Biochemist: This site is a largely helical surface where greasy side chains lie among arginines and aspartates, so a binder has to cover hydrocarbon without stranding charges. The target is a COQ9 C-terminal domain-containing protein from Alphaproteobacteria, possibly just one domain of it.

Target sequence: MKSPLADAERDRLIAAMLPDVPFDGWSQHALRLAAERIGMPVAEARALFPRGAIDMVAAFSRWADRQMLDRVEAAPPEPLSLSRRIARALRVRFELLLPFREAVRRGMTVLAMPQNAPLGLRLLYETVDGIWYAVGDNSTDFSFYTKRASLAAIYGAAMLFWLDDRSPGCIETDAFVERRLADLHRVTELRERFEAAAERLPNPLRFFRPVR

The starting design is a 72-residue minibinder: DDDDDELEELAEEKLEKIKTFSNVDEVLSYVNEIISEYSIFRSKGPKGLESFSFFSLLVIDSGFTVLESKLN

Structural biologist: Every structure and effect here is computed, and none is confirmed by experiment. Each round is compared with the baseline, the best design so far. Residues numbered above 100 are the target's; the others we discuss are the binder's.

Biochemist: The first edit is L to M at position 57, in helix 3, where leucine rests against the target's S150, I154, D183 and L184. How would it change the interaction?

Structural biologist: It is predicted to weaken it, and the binder has no reliable placement. Methionine is also hydrophobic, but its longer, floppier chain probably fills this space less well than branched leucine.

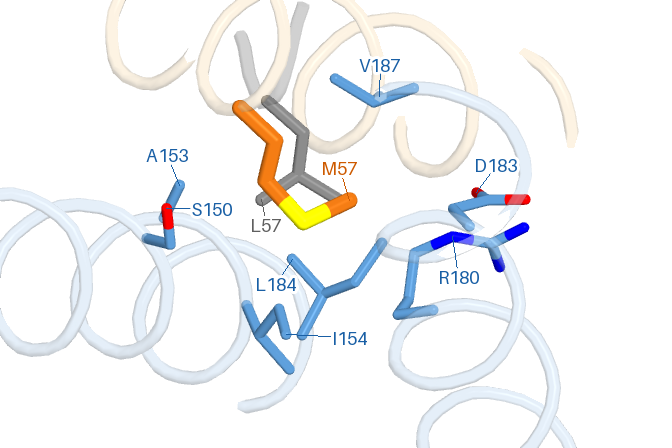
L to M at position 57 near the target's S150, I154, D183 and L184, with the old side chain gray, the new one orange and target residues blue. Dashes in these pictures mark polar contacts in a single prediction; the text goes by what most predictions agree on, which may be fewer bonds.

Biochemist: L15, in helix 1, lies against L190, R191 and F194. Does L to D at position 15 compromise recognition?

Structural biologist: Yes, predicted recognition suffers, and the docking becomes uncertain. Aspartate likely pays to shed water beside these hydrophobic groups, even with an arginine nearby.

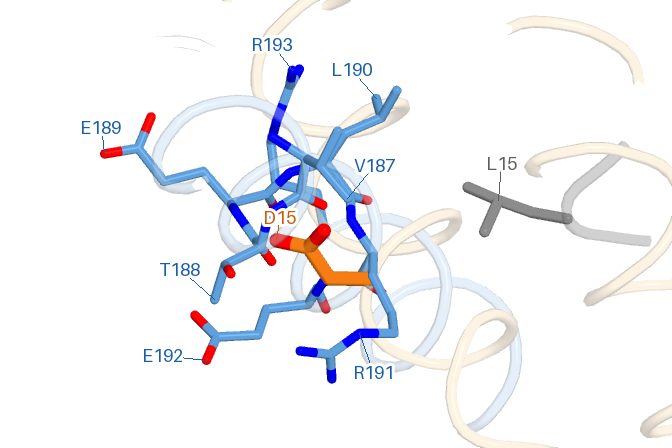
L to D at position 15, overlaid on the earlier design's pose, near the target's L190 and R191.

Biochemist: F54, in helix 3, contacts D183, R186 and V187. Is binding lower or higher after F to Y at position 54?

Structural biologist: Lower, by prediction, with no trustworthy pose. Only a hydroxyl is added, so it may lack room or a hydrogen-bonding partner.

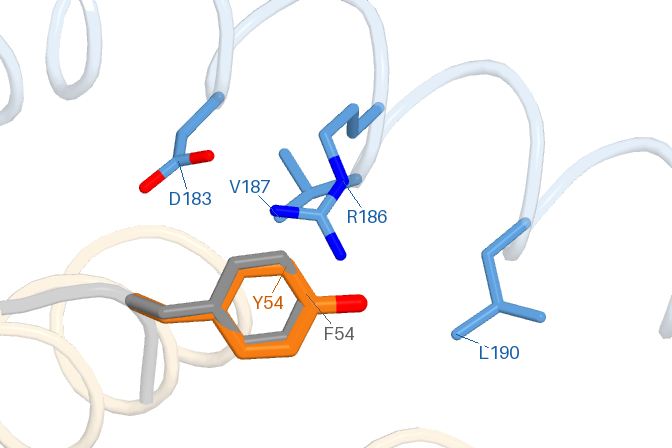
F to Y at position 54, with the target's D183, R186 and V187.

Biochemist: E16, in helix 1, leans on F194. Is E to D at position 16 worth synthesizing for tighter binding?

Structural biologist: Probably not; predicted binding looks unchanged. The shorter acid still reaches F194, so length seems to matter little. Binder F64 picks up T146, but the baseline stays.

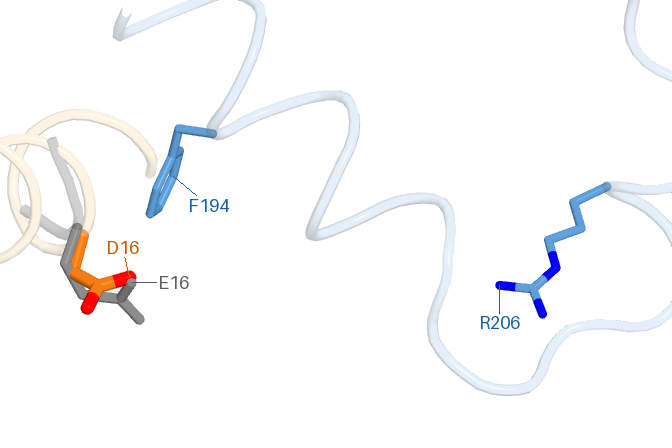
E to D at position 16, with the target's F194 and R206.

Biochemist: E50, in helix 3, lies against F176 and R180 and forms salt bridges with R179 and R180. Describe the change in predicted affinity from E to L at position 50.

Structural biologist: Predicted affinity falls sharply, and no dependable pose emerges. Leucine offers hydrocarbon but cannot pair with the arginines, which suggests the charge is what matters.

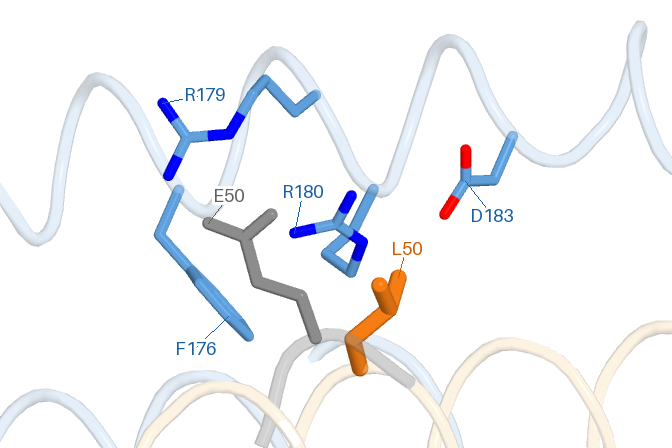
E to L at position 50, with the target's F176, R179 and R180.

Biochemist: Y38, in helix 2, makes no consistent contact with the target. How would Y to A at position 38 change the interaction?

Structural biologist: It is predicted to strengthen it greatly, and this becomes the baseline. Alanine only grazes L160, but the binder repositions. V24 now meets Y145, and N32 meets L121 and hydrogen-bonds to Y125. Helix 1 gives up the E8 salt bridge to R193 and the contacts of L15 and E16 with F194. My inference is that the bulky ring keeps helix 2 from settling against the target.

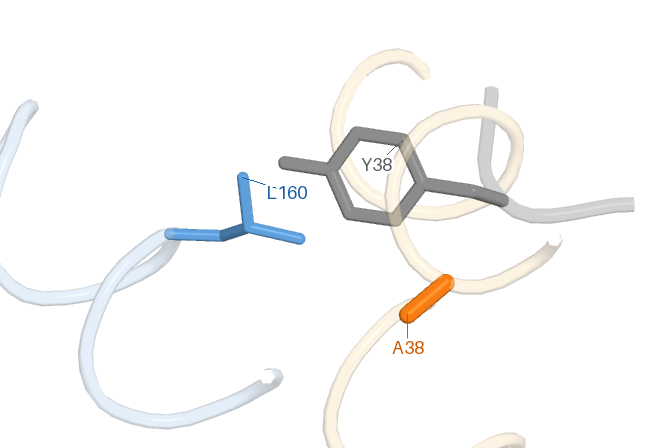
Y to A at position 38, with the target's L160.

Biochemist: With A38 in place, E68 in helix 3 rests on F142. Does E to Y at position 68 compromise recognition?

Structural biologist: Yes, severely, in the prediction. Aromatic stacking might seem plausible, but the tyrosine finds no lasting contact. The pose moves, parting L67 from F142 and L49 from A157. The ring may not fit where the flexible glutamate does.

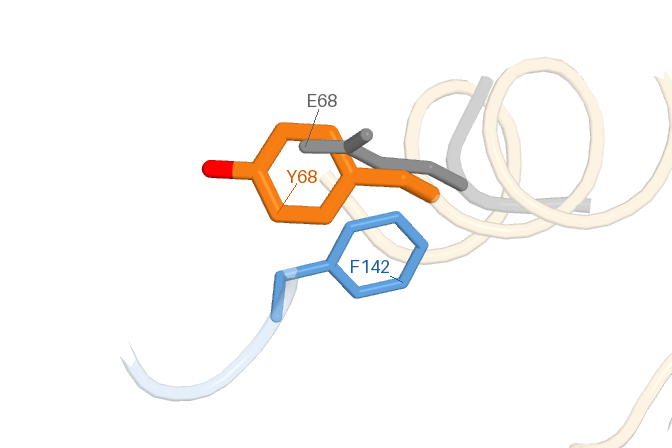
E to Y at position 68, with the target's F142.

Biochemist: K47, in helix 3, touches V211. Is binding lower or higher after K to Y at position 47?

Structural biologist: Much lower, as modelled, and the binder's placement is unreliable. That modest contact with V211 doesn't explain so large a loss.

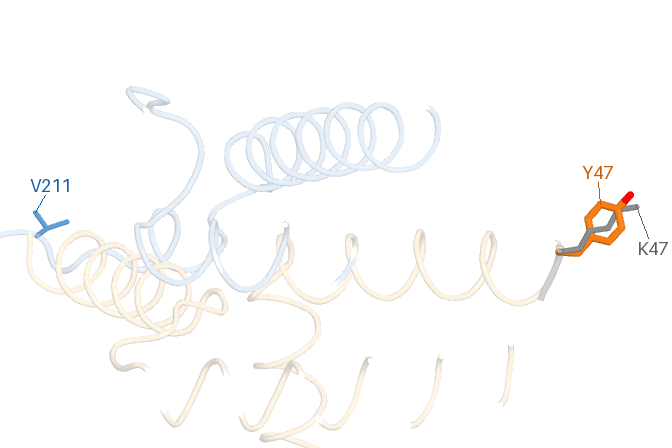
K to Y at position 47, with the target's V211.

Biochemist: R42, in helix 2, lies along L160 and L163 and forms a salt bridge with D164, but sits near the like-charged R105. Is R to Y at position 42 worth synthesizing?

Structural biologist: No, it is expected to bind far worse. Tyrosine keeps L160 and hydrogen-bonds to D164, but the binder shifts. E8 and F54 gain L190 and L15 regains F194, while N32 loses its packing on Y125 and I35 leaves A152 and A153. The salt bridge probably anchors helix 2, outweighing any repulsion from R105.

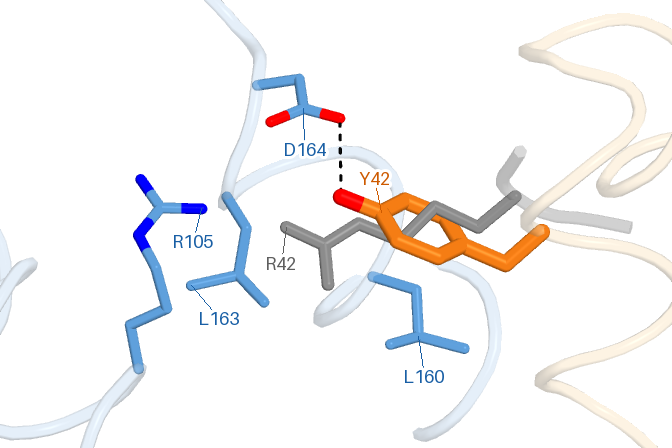
R to Y at position 42, with the target's R105, L160, L163 and D164.

Biochemist: S39, also in helix 2, just brushes L160. Describe the change in predicted affinity from S to I at position 39.

Structural biologist: Predicted affinity drops steeply, with no convincing pose. Branched isoleucine may be too large where helix 2 approaches the target, echoing the preference for a small neighbour at 38.

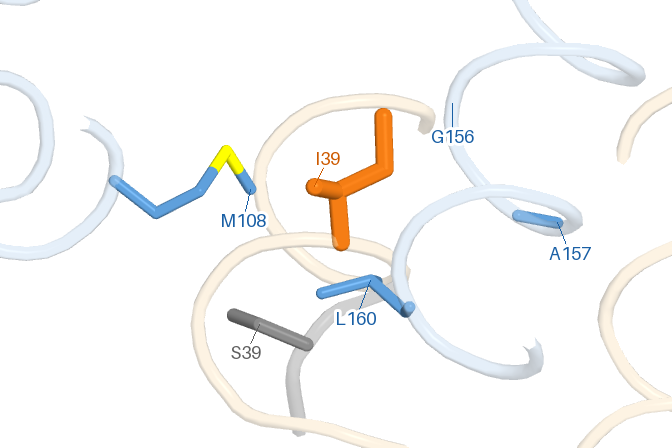
S to I at position 39, overlaid on the earlier design's pose, near the target's G156, A157 and L160.

Biochemist: S51, in helix 3, has no stable target contact. How would S to T at position 51 change the interaction?

Structural biologist: It likely wouldn't, by prediction. Threonine skims P210 and binder L49 loses F176. The extra methyl seems tolerated, but the baseline keeps serine.

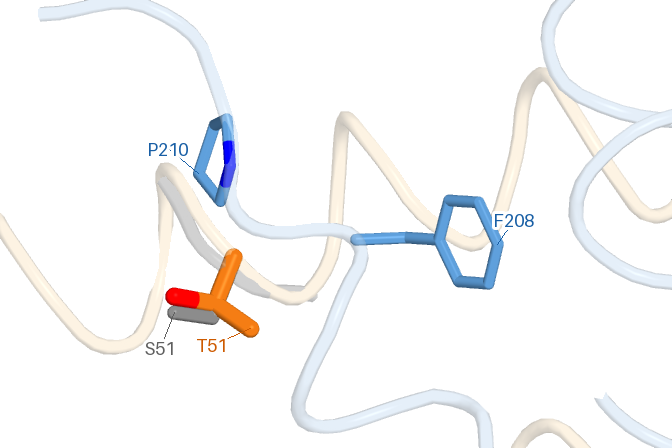
S to T at position 51, with the target's F208 and P210.

Biochemist: T65, in helix 3, sits against R191. Does T to S at position 65 compromise recognition?

Structural biologist: No, predicted recognition is essentially unaffected. Serine keeps that contact, so the methyl apparently adds little. The edit isn't carried forward.

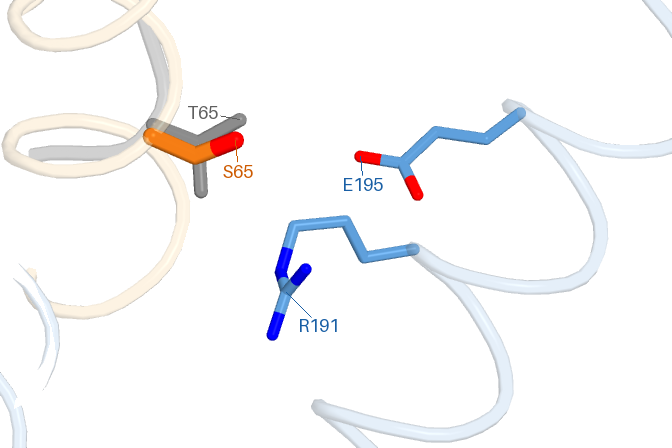
T to S at position 65, with the target's R191 and E195.

Biochemist: L57 still nestles among S150, I154, D183 and L184. Is binding lower or higher after L to S at position 57?

Structural biologist: Predicted binding is far lower, without a credible pose. Small, polar serine presumably leaves a gap. Since methionine also loses, the site seems to want leucine's shape as well as its greasiness.

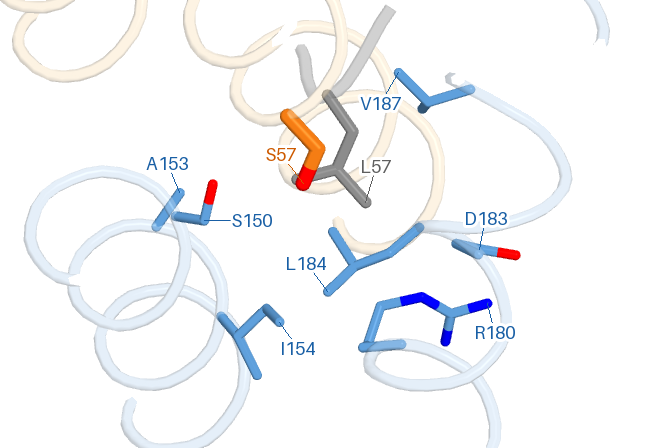
L to S at position 57, with the target's S150, I154, D183 and L184.

Biochemist: D4, in helix 1, makes only glancing contact with R212. Is D to E at position 4 worth synthesizing?

Structural biologist: Probably not; modelled binding is about the same, so the baseline stands. Glutamate forms a salt bridge with R212, while binder F64 loses F142. An ion pair near both chains' ends is probably too exposed to add much.

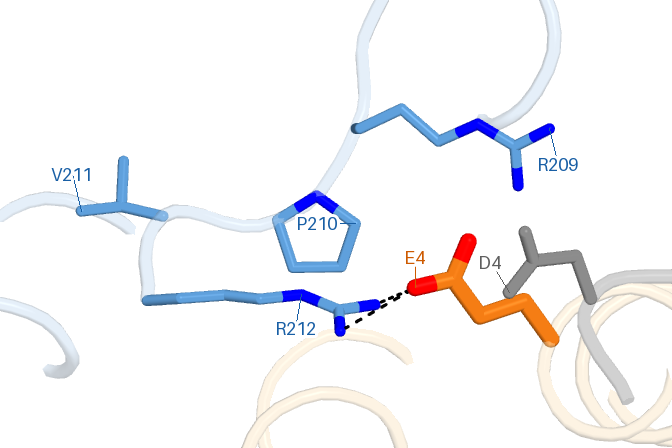
D to E at position 4, with the target's R212.

Biochemist: I35, in helix 2, covers A152 and A153. Describe the change in predicted affinity from I to E at position 35.

Structural biologist: Predicted affinity falls heavily. Glutamate keeps only A153, and the pose slides: N32 loses L121 and Y125, while E8 and A11 reach L190 and E8 pairs with R193 again. The alanines offer a charge no partner, which likely pushes helix 2 away.

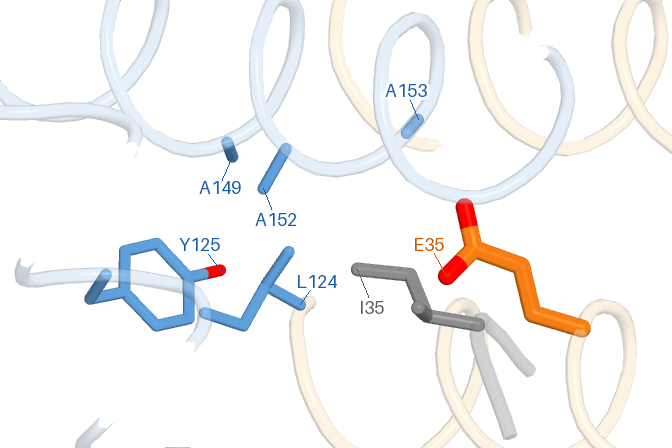
I to E at position 35, with the target's Y125, A152 and A153.

Biochemist: L28, in helix 2, hardly reaches Y125. How would L to Q at position 28 change the interaction?

Structural biologist: It is predicted to strengthen it, and the edit joins the baseline. Glutamine hydrogen-bonds to Y125, and binder V24 gains F142. The amide probably suits the tyrosine's hydroxyl better than a poorly packed leucine does.

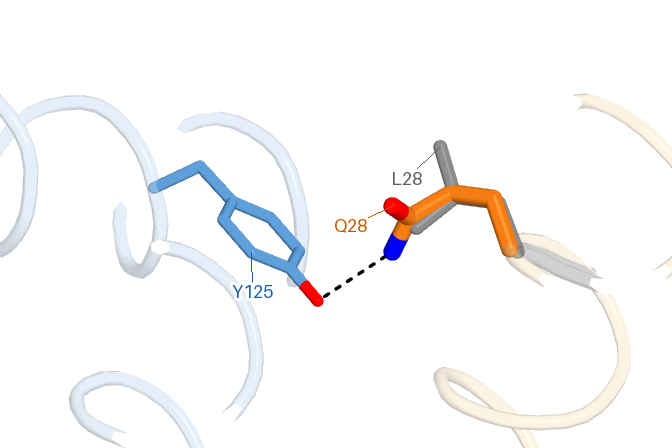
L to Q at position 28, with the target's Y125.

Biochemist: Which design comes out best overall?

Structural biologist: The one carrying Y to A at position 38 and L to Q at position 28. Its interface is confidently modelled, and it is predicted to bind far better than the start.

Its sequence is: DDDDDELEELAEEKLEKIKTFSNVDEVQSYVNEIISEASIFRSKGPKGLESFSFFSLLVIDSGFTVLESKLN

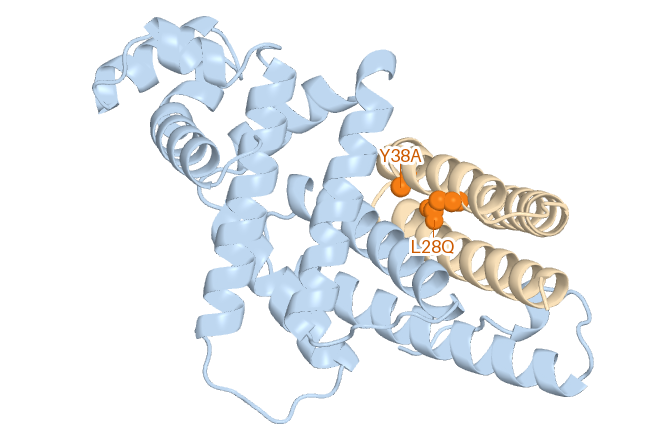
The whole final complex, with the target pale blue, the binder pale orange and the side chains that differ from the start as orange spheres.

Biochemist: So what does this target want from a binder?

Structural biologist: The predictions favor an interface carried by helices 2 and 3. On helix 3, they favor leucine at 57 against I154 and L184, phenylalanine at 54, and an acid at 50 for R179 and R180. L49, F64 and the D61 salt bridge to R191 also sit in the interface, though no edit tests them.

On helix 2, they favor hydrophobic I35 over the alanines, R42 paired with D164, small residues at 38 and 39, and hydrogen-bonding amides facing Y125, as Q28 and N32 do.

They disfavor charges on hydrophobic patches, removing the charge at 42 or 50, and tyrosine at 38, 47, 54 or 68. Conservative swaps at 4, 16, 51 and 65 make little predicted difference.